A binder for this site on the GyrI-like small molecule binding domain-containing protein from Bacteroidota faces a mixed surface: β-strands that expose leucines and aromatic rings, interspersed with charged side chains and open backbone groups. All structures and changes in binding described here are computational predictions, and none has been checked by measurement.

Target sequence: MNTEKYPYIKADVSAQFKFESRGPNGAIKKMVIYKLLGTLADETLLFNLGFGDYNEMEESYNDLTVSNNEDRLKVLATVAGTVMEFTAPYEKIAIHAVGSTPSRTRLYQMGINAYREEIETHFKILGYSDDCWQEFKSGINYEAFLAIKK

Starting minibinder, 63 residues: MFEELKKKFEEKKDSYIESGGDESKLKNLLAFLQEVTDSEESEEGKVGLIKLLSEILDNVINQ

The binder meets the site through helix 2, helix 3 and the loop between them. Each round alters the best design so far, called the reference, which is initially the starting sequence.

Round 1 makes E44G in helix 3, and predicted binding is reduced. Glycine replaces packing against the like-charged target Glu143 with a backbone hydrogen bond. Binder Val47 gains contact with target Tyr128, but binder Lys51 loses its salt bridge to target Asp131. These losses may outweigh the relief of repulsion.

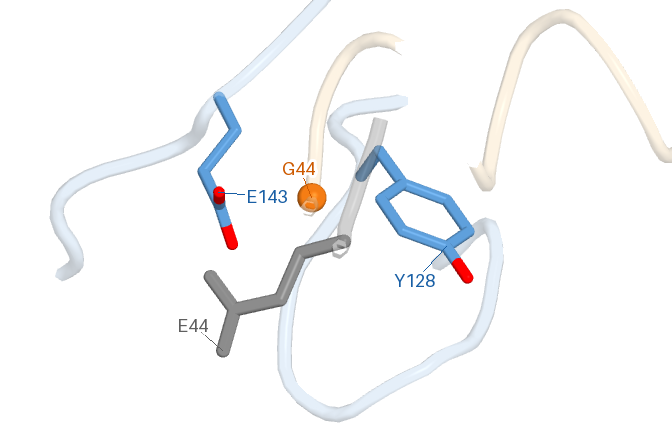
E44G, with the old side chain in gray, the new residue in orange and target Tyr128 and Glu143 in blue. Here and below, any dashes link polar atoms that lie close in one sampled model; the text follows the consensus of the predictions, so the two can differ.

In round 2, G48M is predicted to be severely damaging. Binder Gly48 lies in helix 3, its backbone hydrogen-bonded to target Trp133. Such a close approach probably leaves no room for methionine, and the variant cannot be placed reliably on the target.

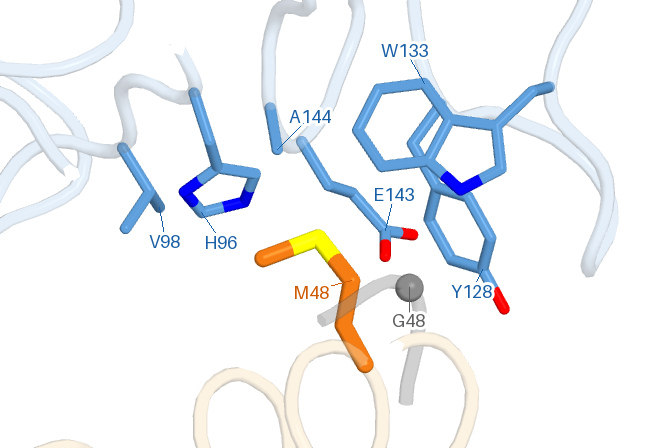
G48M amid target His96, Val98, Tyr128 and Trp133.

With L53P in round 3, predicted affinity falls sharply. Binder Leu53 rests against target Leu37, whereas the variant has no dependable binding mode. Proline lacks an amide hydrogen and probably distorts helix 3.

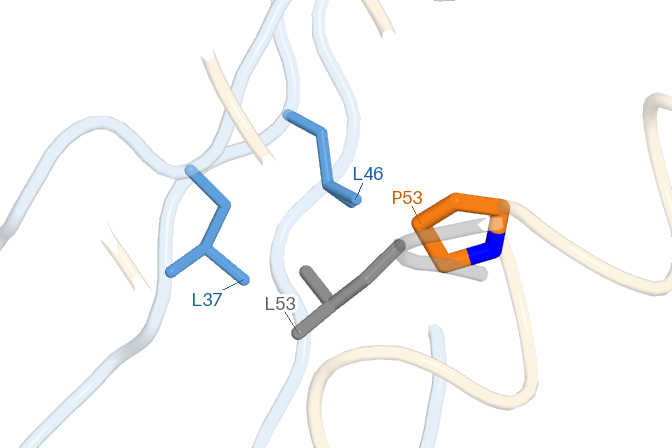
L53P beside target Leu37 and Leu46.

Round 4 combines G48A and N59Q, giving a poorer predicted binder. Alanine contacts target Tyr128 and Trp133 but loses glycine's hydrogen bond. Further along helix 3, glutamine still lies against target Leu40 and Ala41, without asparagine's hydrogen bonds to the backbone of target Thr39 and Leu40. Either loss could be responsible.

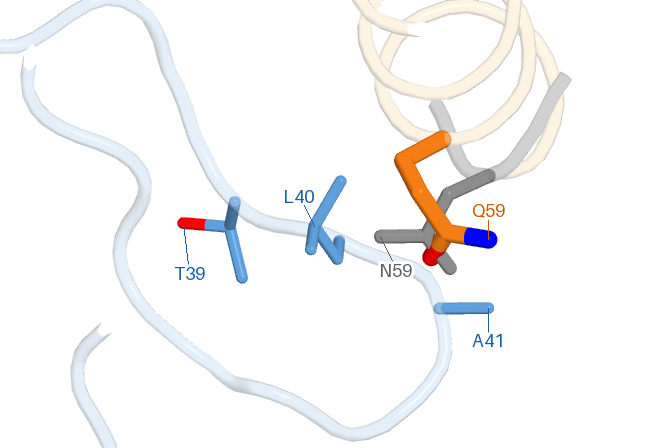
N59Q with target Thr39, Leu40 and Ala41.

Round 5 pairs V47F with I56Y in helix 3, and the predicted effect is strongly negative. Binder Val47 only grazes target Tyr128 and Asp131, while binder Ile56 nestles among target Leu37, Gly38, Leu40 and Leu46. Either ring may be too bulky, but no credible complex emerges to show which.

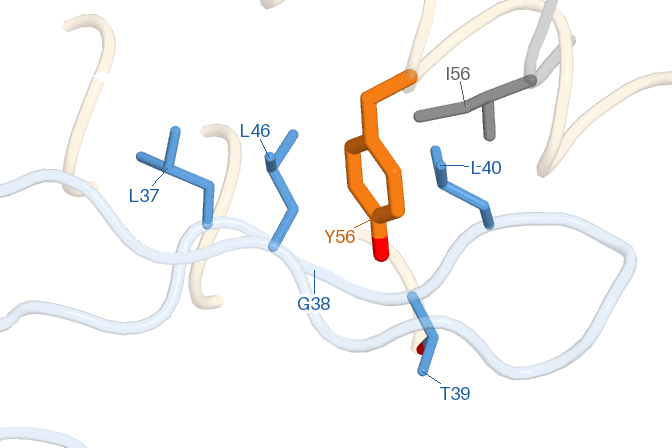
I56Y among target Leu37, Gly38, Leu40 and Leu46.

V47K, in round 6, is predicted to be damaging. Lysine could in principle pair with nearby target Asp131, but the variant's placement is uncertain, and valine's marginal contacts do not explain the result.

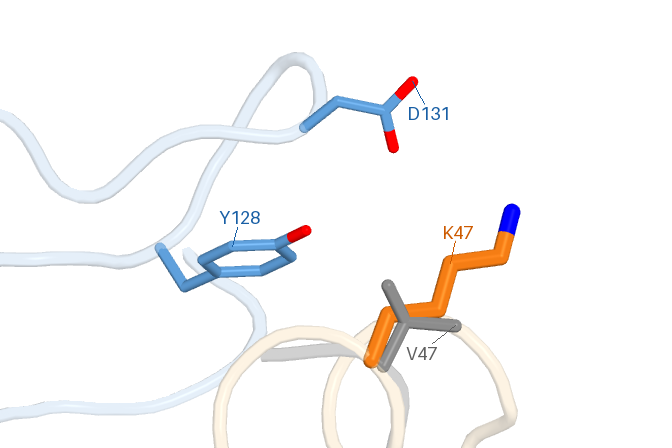
V47K near target Tyr128 and Asp131.

Round 7 introduces E44L and N59T, and predicted binding is greatly reduced. Leucine puts a nonpolar group beside target Glu143, and threonine may not reach the target backbone as asparagine does. Without a reliable structure, both explanations are tentative.

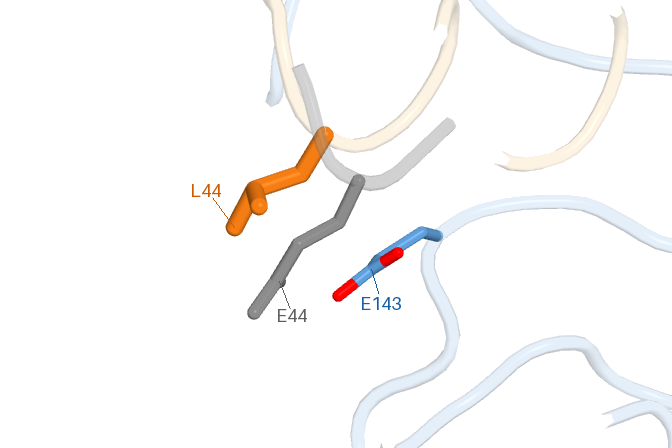
E44L next to target Glu143.

In round 8, E40N in the binder's loop is predicted to be advantageous. Both residues only brush target Ser100, so direct contacts offer no explanation, although shedding a negative charge may help near an acidic region. This variant becomes the reference. In it, binder Glu44 also contacts target Tyr128 and hydrogen-bonds to the backbone of target Asp130.

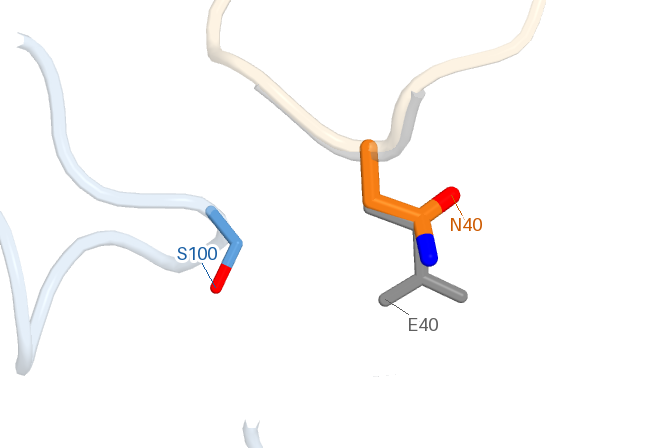
E40N beside target Ser100.

Round 9 tests N28V with E44R, and predicted affinity falls steeply. Binder Asn28, in helix 2, makes only glancing contact with target Leu36. Arginine should complement target Glu143 but may be unable to reproduce glutamate's hydrogen bond. No trustworthy complex is obtained, and the two effects cannot be separated.

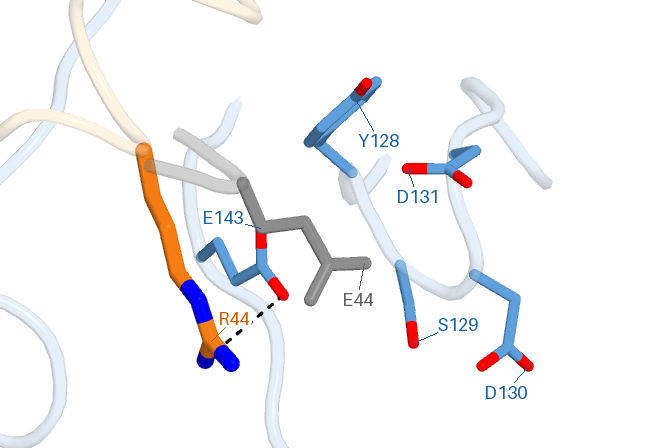
E44R with target Tyr128, Asp130, Asp131 and Glu143.

N40K and K51E together make a much poorer predicted binder in round 10. Binder Asn40 has little direct contact, but binder Lys51, in helix 3, lies along target Tyr128 and hydrogen-bonds to it and to the backbone of target Asp131. Glutamate there would plausibly be repelled, though the bound arrangement is unresolved.

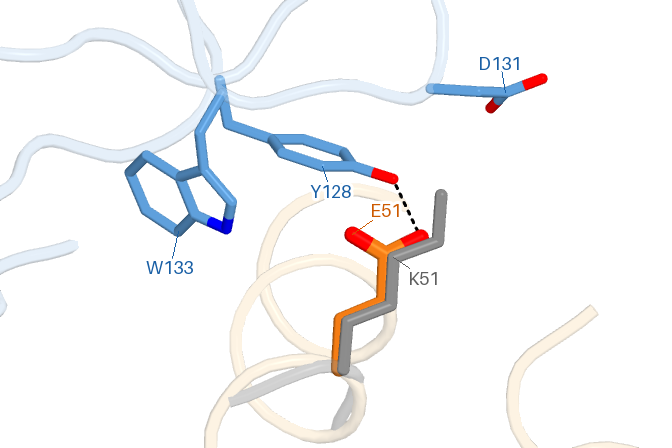
K51E near target Tyr128, Asp131 and Trp133.

Round 11 makes F32S and E44D, with a strongly negative predicted effect. Serine removes the helix 2 ring that covers target Leu37 and Asn48, and aspartate may be too short for glutamate's contacts. Either could explain why the variant finds no convincing position.

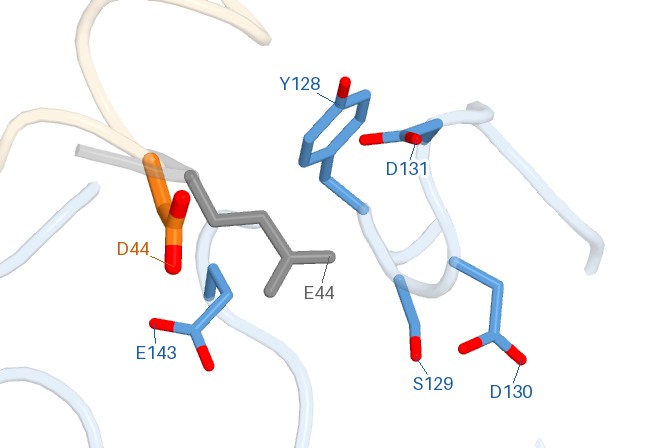
E44D with target Tyr128, Asp130 and Glu143.

Round 12 applies E44G to the reference carrying E40N, and predicted binding is greatly reduced. Glycine again forms a backbone hydrogen bond to target Glu143. The penalty may exceed that of round 1 because glutamate's contacts with target Tyr128 and Asp130 are now given up as well.

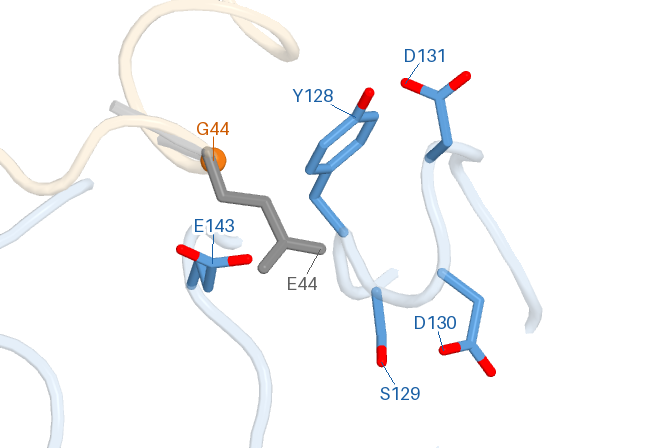
E44G near target Tyr128, Asp130 and Glu143.

In round 13, K51R and E55D in helix 3 are jointly predicted to be damaging. Arginine keeps the contacts with target Tyr128 and trades the hydrogen bond to the backbone of target Asp131 for a salt bridge. The shorter aspartate loses most of glutamate's contact with target Leu40 and Ala41, including a hydrogen bond to the latter's backbone. Lost reach is a plausible cause, but is not isolated.

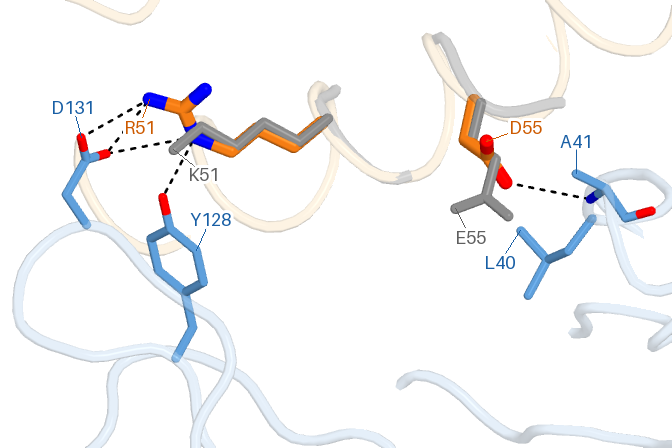
K51R and E55D with target Leu40, Ala41, Tyr128 and Asp131.

Round 14 combines L29I with E44G, and predicted affinity rises. Binder position 29, in helix 2, scarcely meets target Leu37 with either side chain, and glycine bonds to target Glu143 as before. However, binder Asn28 now contacts target Leu37 and hydrogen-bonds to the backbone of target Leu36. Only L29I distinguishes this variant from round 12, so it accounts for the reversal, perhaps by adjusting how helix 2 sits. Both changes are carried forward.

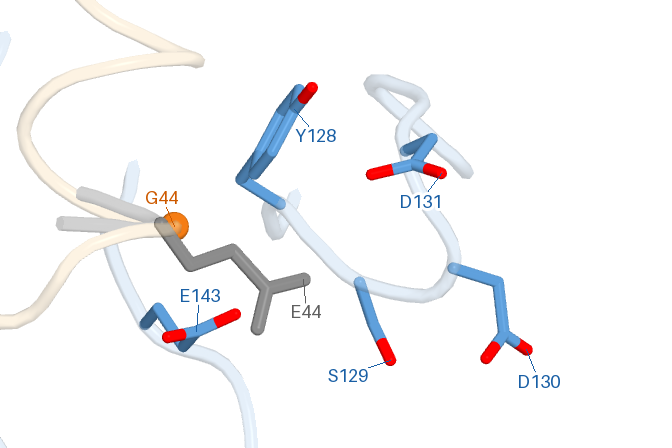
E44G alongside target Tyr128, Asp130 and Glu143.

Round 15 brings G48A and I56V, and the predicted effect is negative. Alanine again exchanges the hydrogen bond to target Trp133 for packing against the aromatic rings. Valine reaches target Gly38 but none of the surrounding leucines, and binder Asn28 loses contact with target Leu37. The pair may crowd one spot while underfilling another.

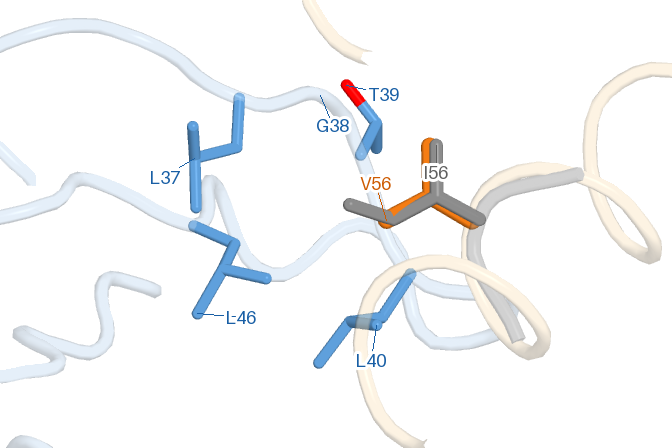
I56V among target Leu37, Gly38, Leu40 and Leu46.

With E41M and G45A in round 16, predicted binding is improved. In the loop, methionine retains glutamate's contact with target Val98 and probably suits that nonpolar partner better. In helix 3, alanine packs against target Glu143, which glycine hardly reaches, and may also steady the helix. Both enter the reference, their separate contributions unknown.

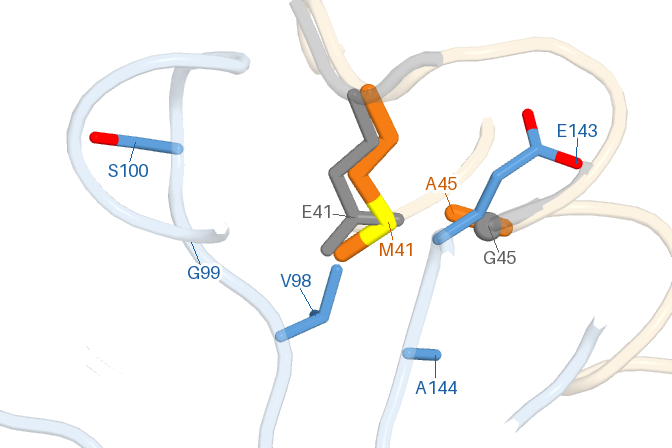
E41M and G45A with target Val98, Ser100 and Glu143.

Round 17 tests N28Y and L49H, which are predicted to be highly damaging. Tyrosine replaces an asparagine bonded to the backbone of target Leu36, and histidine replaces a helix 3 leucine lying against target His96. Either ring might fit poorly, but the modelled complex is too uncertain to tell.

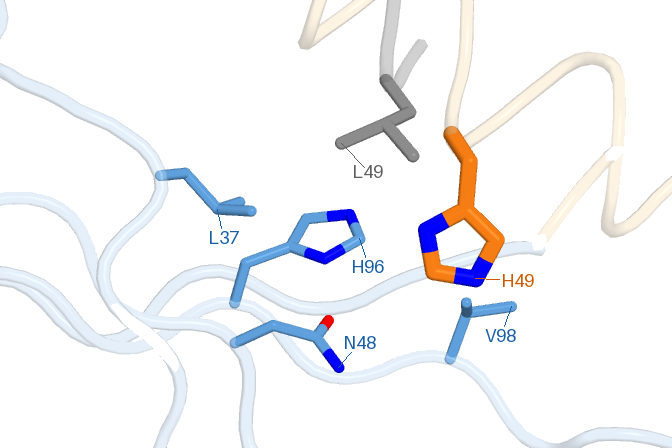
L49H near target Leu37, Asn48, His96 and Val98.

In round 18, L49S gives a better predicted binder and is kept. Serine only skims target His96 and Val98, but binder Phe32 now reaches that histidine, and binder Asn40 and Met41 form backbone-to-backbone hydrogen bonds with target Ser100. The smaller side chain may allow helix 2 and the loop to settle closer.

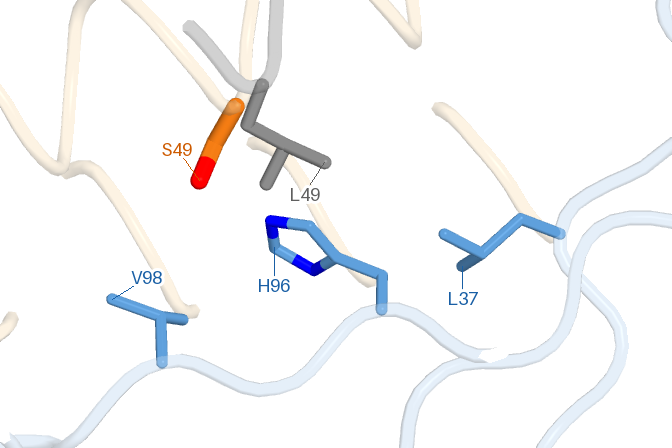
L49S near target Leu37, His96 and Val98.

The round 18 variant is the best overall. It carries L29I, E40N, E41M, E44G, G45A and L49S, and is a far better predicted binder than the start, with a confidently modelled interface.

Final sequence: MFEELKKKFEEKKDSYIESGGDESKLKNILAFLQEVTDSNMSEGAKVGSIKLLSEILDNVINQ

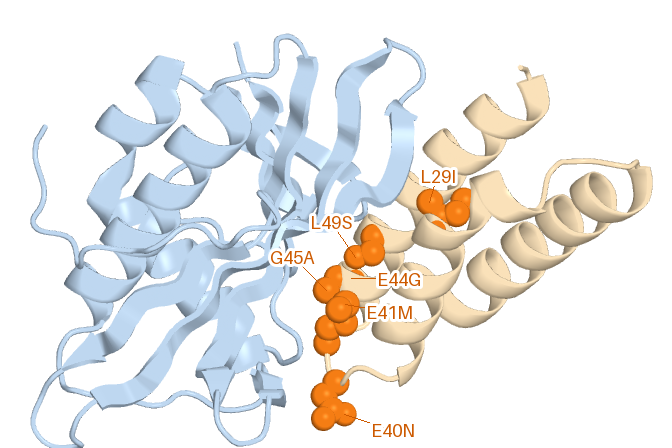
The final complex, with the target in pale blue, the binder in pale orange and the side chains that differ from the start as orange spheres.

The predictions favor a binder that covers the target's strands with well-fitted nonpolar side chains. Binder Phe32 spans target Leu37, Asn48 and His96, and binder Ile56 lies over target Leu37, Gly38 and Leu46. Binder Leu52, which is never varied, contacts target Leu46, His96, Trp133 and Leu146. Small residues are preferred early in helix 3, notably binder Gly48 and Ser49, along with Ala45 when paired with Met41.

Around this center, the favored design makes hydrogen bonds to the target's backbone: binder Asn28 to Leu36, Asn59 to Thr39, Lys51 to Asp131, and the loop's main chain to Ser100. It also has neutral asparagine at binder position 40, keeps Ser42 bonded to target Glu143, and retains Glu55 against target Leu40.

The predictions argue against methionine at binder position 48, lysine at 47, proline at 53, and glycine at 44 unless Ile29 accompanies it. With less certainty, because the evidence comes from paired changes, they also disfavor removing the ring at 32, reversing the charge at 51, shortening the side chain at 55, resizing the one at 56, and replacing the asparagines at 28 and 59.